Side-chain changes in a nanobody modelled against a nitrate reductase

The target is a Pseudomonadota nitrate reductase, possibly a single domain of it: MLKTTSRNAGKIEAVRQIKDWTRERFGLDDEVPVMVAEVACGLPGCPPIETIVTFWTAPETRHAFKAFKPATDVTVDDLPPSWMKNAIISDRDDLSCC

The starting binder is a 120-residue nanobody: QVQLVESGGGLVQPGGSLRLSCAASGFTLSKYTNSWVRQAPGEGFEWVSSITRRGRTIDGDSAKGRFTTSRDDAKNTLYLQMSNLQPEDTGVYYCATYSSPFSRGGPNSWGQGTQVTVSS

In silico complex, binder last:
Amino acid sequence: MLKTTSRNAGKIEAVRQIKDWTRERFGLDDEVPVMVAEVACGLPGCPPIETIVTFWTAPETRHAFKAFKPATDVTVDDLPPSWMKNAIISDRDDLSCC
Amino acid sequence: QVQLVESGGGLVQPGGSLRLSCAASGFTLSKYTNSWVRQAPGEGFEWVSSITRRGRTIDGDSAKGRFTTSRDDAKNTLYLQMSNLQPEDTGVYYCATYSSPFSRGGPNSWGQGTQVTVSS
């Protein structure tokens, strides 16, 4: 079966780019786990795809932010400014679909 | 439609206290992490403190031991109780909600701020 490599490659590259921007914006070293995921949302009035970025500066210190667009559409301007790093600390599981 | 309105700022002597309020309309504060940030004249923004959805508070270095952040869910209002104020606390204080899932006019927004001036 033919792979959908161009679409998958674009998403893989977009995810890598978002991780790189996130590390640069918030001063994260290579040991800080950064996760980027797309979340589908079927609720009325919500964007169908959201991108969630999560990173942990300590085991119990989870930072998270959203862009209400697919990862391939995210730009560096969608990231919170650097001084908001600790303002985006969140509880586990408090980022839900729209 | 979505709005954050700060109030409670003013002129206070060093060592004094103020309680800032941030009233939210058009959305529920307790569904998101809420933050206080400030900007001193001629400087960039400084994060002061946050309160998570479940009520856990996280304080910045400038706030530890002097400022207390709380949220009244029934009034949909965020508070910052400031004590032992010093001249370096002078600035415009904003409340902000950044982790909102709604981008169009959603709670990823700031109020207009309230001025705090600490001077003898």

The target site includes helical residues Trp83, Met84, Asn86 and Ala87, strand residues Ile52, Thr61 and Ala64 to Lys66, and loop residues including Glu60, Phe68, Ile88 to Arg92, Leu95 and Cys98. Numbering is sequential along each chain, not by an antibody scheme. Every structure and outcome here is computed, and no affinity has been measured. Each mutant is made from and compared with the template, the best design so far. The starting nanobody has no reliable modelled pose.

The mutant carrying S50V and T52Y in CDR2 and S103R in CDR3 is a predicted loss. Three small hydroxyl side chains become branched, aromatic and cationic, respectively, but neither design docks convincingly, so contacts cannot explain the result.

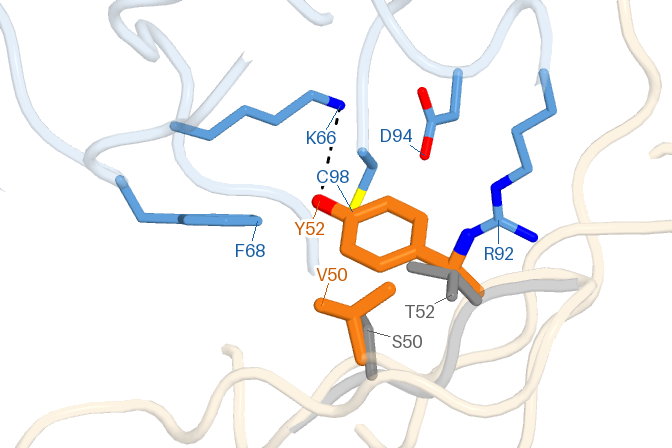
T52Y and S50V near target Lys66, Phe68 and Arg92, with the old binder overlaid on the new pose, old side chains gray, new ones orange and target residues blue. In every panel, a dashed line is a polar contact in that particular model; some don't hold up in repeat predictions, and the text doesn't count them.

R53V with R54Y is predicted to destabilize the complex. Two CDR2 positive charges give way to uncharged side chains, and the pose remains too uncertain to assign a cause.

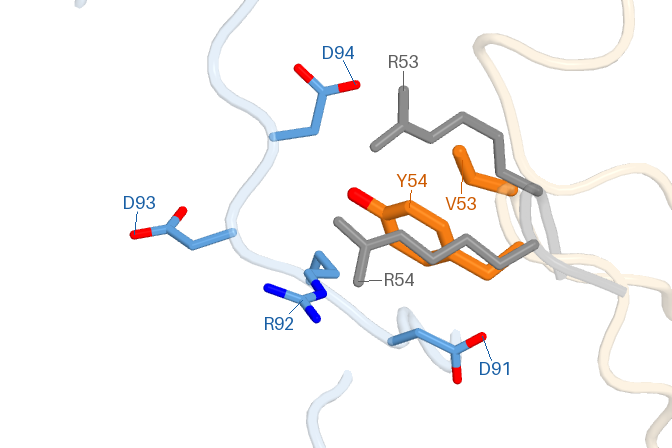
R53V and R54Y beside target Asp91 to Asp94.

Combining R54F in CDR2 with R104E in CDR3 leaves the prediction about level. One arginine becomes aromatic and another acidic, with still no defined interface. The starting design remains the template.

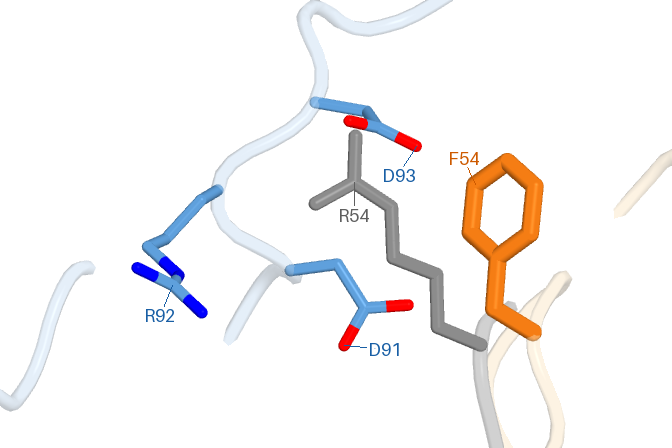
R54F beside target Asp91, Arg92 and Asp93.

S100I and P101A, both in CDR3, together give a predicted gain and become part of the template. A credible pose emerges, with Ile100 resting against target Ala64, Phe65 and Lys66, while Ala101 only grazes Lys66, Phe68 and Ser96 to Cys98. Isoleucine plausibly gives the loop a nonpolar anchor on this strand, though removing proline may also free the backbone.

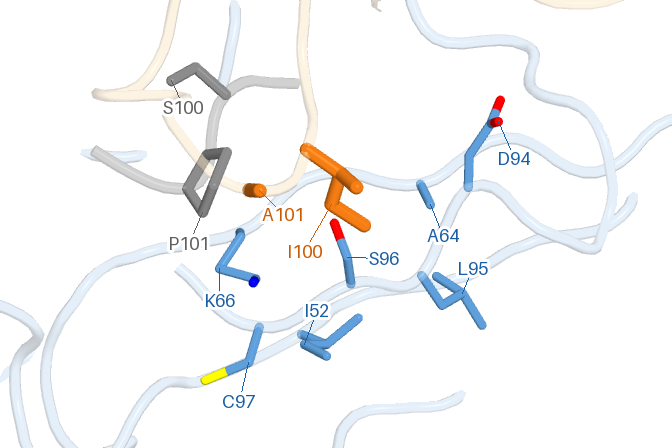
S100I and P101A among target Ile52, Ala64, Lys66 and Asp94 to Cys97.

Pairing R54N with I100W is predicted to destabilize the complex. Asn54 keeps the arginine's contacts with target Asp91 and adds a hydrogen bond there, but cannot retain the salt bridge to Asp93. Trp100 reaches target Leu95 and keeps Lys66 while leaving Ala64 and Phe65. The lost charge, a poorly fitting indole or both could be responsible.

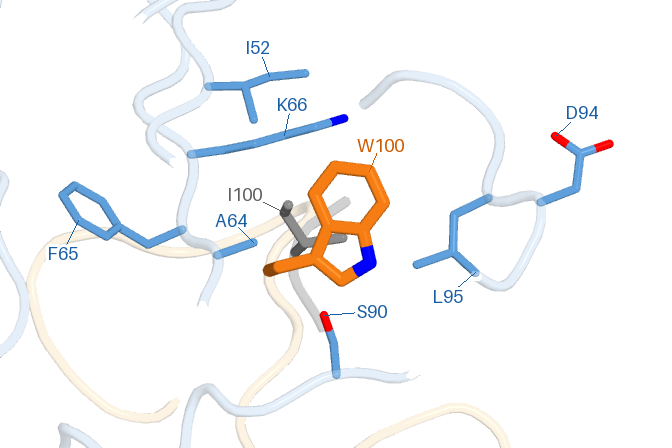
I100W among target Ile52, Ala64 to Lys66 and Leu95.

The mutant with K31S, I58Y and G106Q, one change in each CDR, is predicted to stabilize the complex and becomes the template. Tyr58 keeps the isoleucine's packing on target Ile89 and extends it to Thr61. Position 31 has no persistent contact in either form, and position 106 only brushes target Met84. Binder Ser50 also gains a hydrogen bond to the Asn86 backbone. The broader aromatic contact is the likeliest contributor, although it is not isolated here.

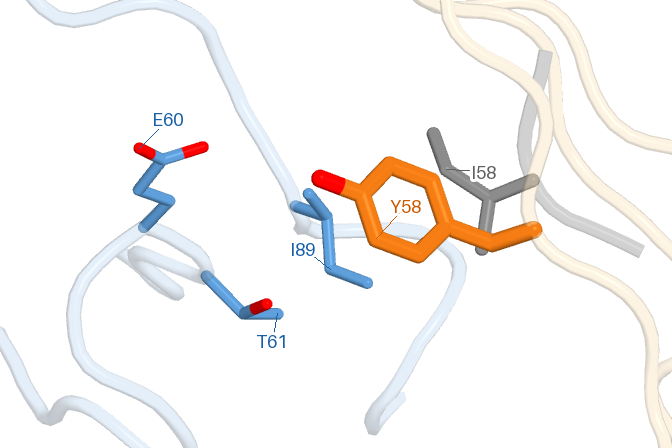
I58Y beside target Glu60, Thr61 and Ile89.

A predicted loss follows A101F with S103T in CDR3. Phe101 replaces the alanine's light contacts with packing on target Leu95 and Ser96, while Thr103 skims Phe68 and no longer reaches Lys66. The contacts offer no clear explanation, though this stretch may tolerate bulk poorly.

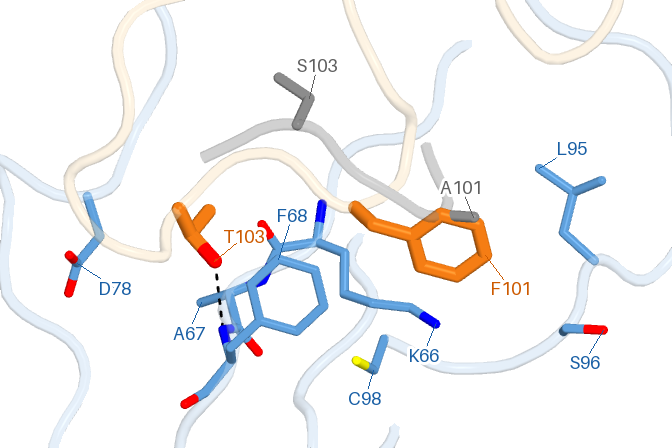
A101F and S103T near target Lys66, Phe68, Leu95, Ser96 and Cys98.

Y58E alone is predicted to destabilize the complex severely. The glutamate still meets target Ile89 but loses Thr61, and new packing by binder Thr52 and Arg53 does not compensate. A carboxylate probably suits this spot poorly, lying against a hydrophobic side chain and near the target's own Glu60.

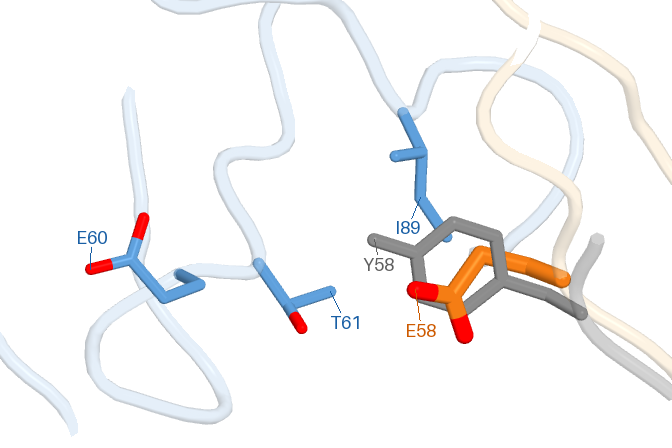
Y58E beside target Glu60, Thr61 and Ile89.

S50V on its own gives a predicted loss. Ser50 hydrogen-bonds to the backbone of target Asn86, which a valine side chain cannot do. The nanobody adopts a different pose, with Val50 against target Trp83, Met84 and Ala87, suggesting that the hydroxyl helps set its orientation.

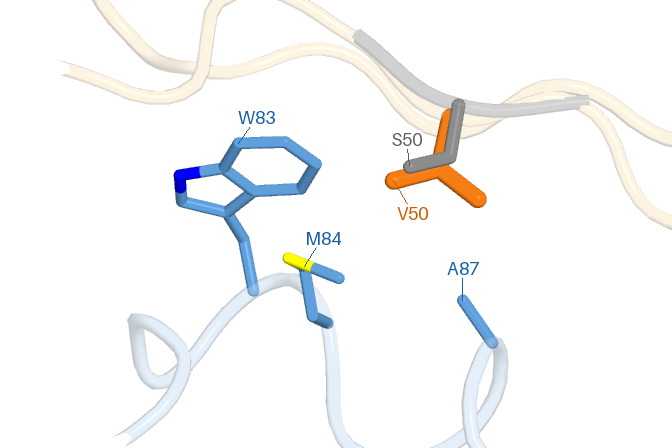
S50V near target Trp83, Met84 and Ala87, with the old binder overlaid on the new pose.

T33F, Y58F and S99G together produce a large predicted loss, and the model no longer places the nanobody reliably. In the template, CDR1 Thr33 hydrogen-bonds to the backbone of target Ile89, Tyr58 covers Thr61 and Ile89, and Ser99 has no lasting contact. Phe33 cannot make that bond, Phe58 lacks the tyrosine hydroxyl, and glycine may loosen CDR3, but their effects cannot be separated.

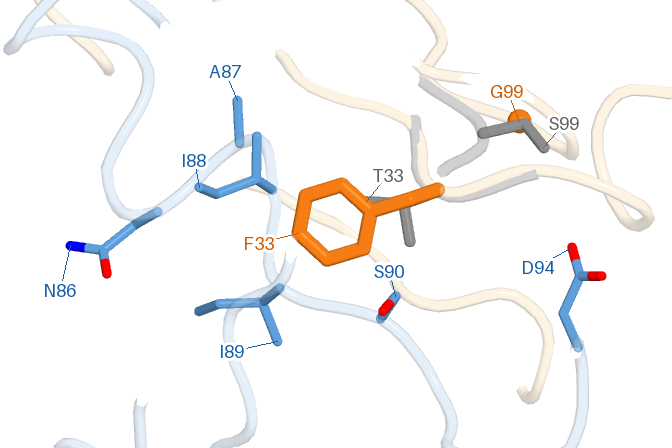
T33F and S99G near target Asn86 to Ser90, with the mutant overlaid on the template's pose.

The reversion Q106G is predicted to stabilize the complex and is carried forward. Only a marginal contact with target Met84 disappears, while the backbone of binder Arg53 gains a hydrogen bond to Asp91 and Ile100 adds packing on Asp94. Glycine may let CDR3 settle more favorably, which suggests that Gln106 did not drive the earlier gain.

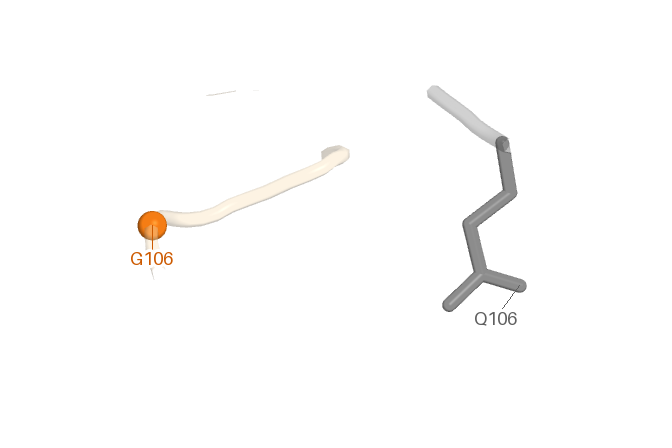
Q106G, with the old binder overlaid on the new pose and no target residue near enough to draw.

Y98F in CDR3 yields a predicted loss. Tyr98 hydrogen-bonds to the backbone of target Ala64 and lies against Met84 and Ile88, whereas Phe98 keeps only Met84. Binder Arg53 also loses its bonds to Asp91 and Asp93 and approaches the like-charged Arg92. In this template, the hydroxyl appears to help hold the arrangement together.

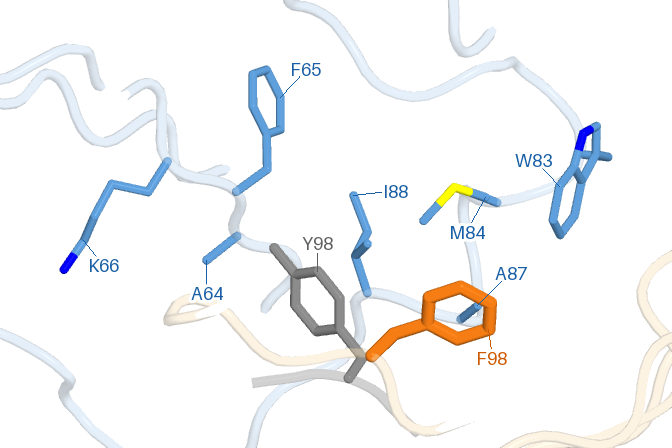
Y98F among target Ala64 to Lys66, Trp83, Met84, Ala87 and Ile88.

The combination of R53K, I100T and A101M is predicted to destabilize the complex greatly. Lys53 keeps the backbone hydrogen bond to target Asp91 but loses the salt bridges to Asp93 and Asp94. Thr100 retains only Lys66 of the isoleucine's partners, and Met101 just brushes Phe68. The pose shifts, parting binder Tyr58 from Thr61 and Tyr98 from Met84. Weaker charge pairing and a smaller, more polar anchor may both contribute.

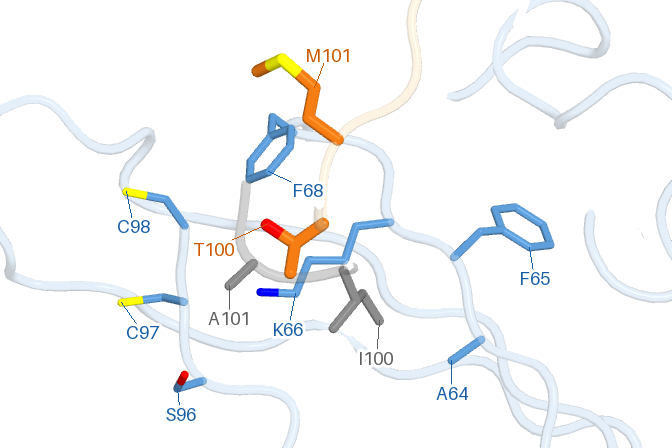
I100T and A101M near target Ala64 to Lys66, Phe68 and Ser96 to Cys98.

With S35D, I100T and S103V, the predicted loss is large and no dependable pose remains. Ser35 in CDR1 and Ser103 had only fleeting contacts, with target Ala87 and Phe68 respectively. Threonine again removes nonpolar bulk at position 100, but a charge beside Ala87 or branching at position 103 could also matter.

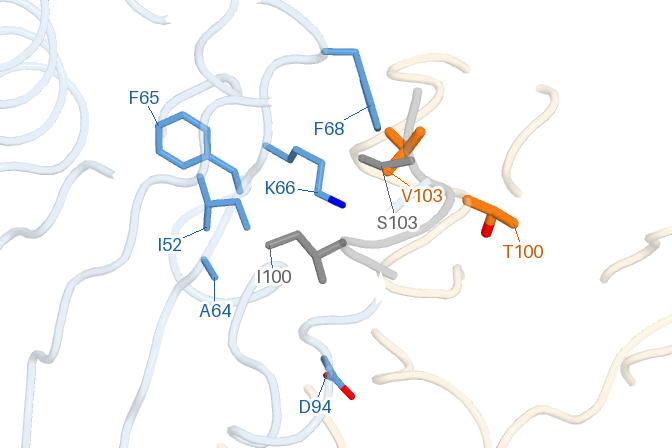
I100T and S103V near target Ile52, Ala64 to Lys66 and Phe68, with the mutant overlaid on the template's pose.

T33W with S35M is predicted to destabilize the complex. Trp33 exchanges the hydrogen bond to the target's Ile89 backbone for packing on Asp94, and Met35 reaches Trp83. The pose shifts, and although binder Tyr98 and Ala101 find new contacts, Ser50 loses its bond to Asn86 and both Thr52 and Arg53 lose theirs to Asp91. The added CDR1 bulk probably displaces neighboring CDR2.

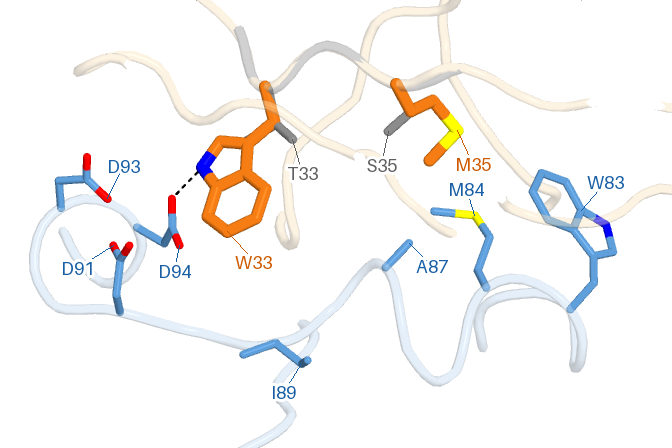
T33W and S35M near target Trp83, Ala87, Ile89 and Asp94, with the old binder overlaid on the new pose.

Y98F, S99D and S103G together give a predicted gain and are retained. In a shifted pose, Phe98 lacks the Ala64 hydrogen bond but nestles against target Trp83, Met84 and Ala87. Asp99 hydrogen-bonds to Ser90, where the serine had no steady partner, and Gly103 grazes Cys98 instead of Phe68. Binder Ser31, Thr33 and Ser35 gain contacts with Arg92, Ile89 and Ala87, respectively, while Thr52 loses its bond to Asp91 and Arg53 trades its Asp93 salt bridge for one with Asp91. Since Y98F alone is a predicted loss, Asp99, Gly103 or both probably enable a pose that accommodates phenylalanine.

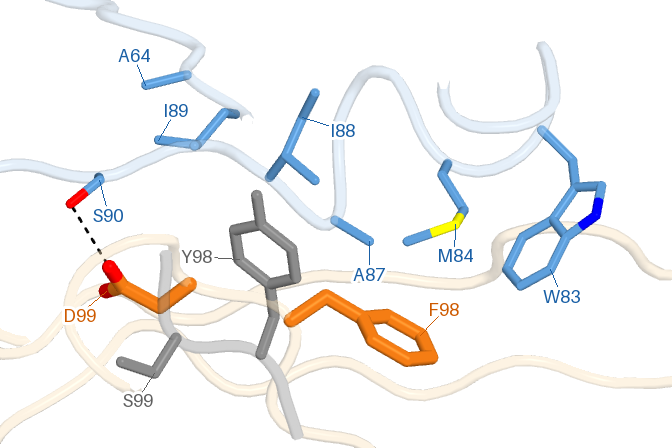
Y98F and S99D near target Ala64, Trp83, Met84 and Ala87 to Ser90.

This mutant is the best design overall, with a confidently modelled interface and a large predicted gain over the start. It carries K31S, I58Y, Y98F, S99D, S100I, P101A and S103G: QVQLVESGGGLVQPGGSLRLSCAASGFTLSSYTNSWVRQAPGEGFEWVSSITRRGRTYDGDSAKGRFTTSRDDAKNTLYLQMSNLQPEDTGVYYCATFDIAFGRGGPNSWGQGTQVTVSS

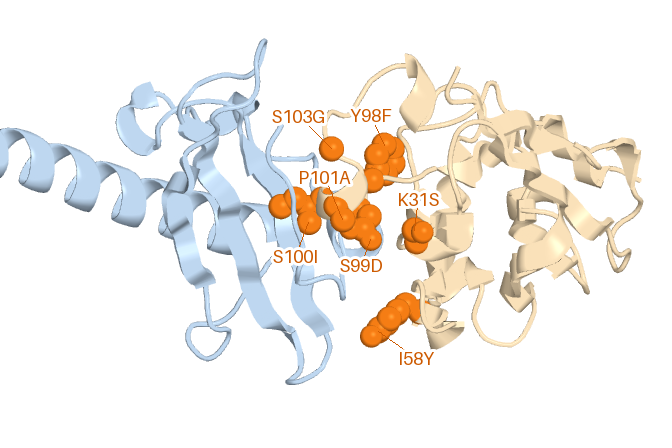
The final complex, with the target pale blue, the binder pale orange and side chains that differ from the start as orange spheres.

The predictions favor a binder that covers this target's nonpolar patches and hydrogen-bonds to the backbone alongside them. Ile100 supplies a medium-sized hydrophobic side chain against target Ile52, Ala64 to Lys66 and Leu95. An aromatic ring at position 98 joins framework Val37, Phe45, Trp47 and Trp110 over the Trp83 to Ala87 helix, with phenylalanine favored only alongside the changes to Asp99 and Gly103. Tyr58 covers target Ile89 and hydrogen-bonds to Thr61. Small hydroxyl residues, Thr33 and Ser50, bond to the Ile89 and Asn86 backbone, while Asp99 engages Ser90. Arg53 and Arg56 pair with target Asp91 and Glu60, and Arg104 meets Phe68 and Cys98. The clearest things to avoid, according to the models, are glutamate at position 58, valine at 50 and glutamine in place of Gly106. Evidence from combined changes also argues against bulk at 33, 35 and 101, threonine or tryptophan at 100, and replacing Arg53.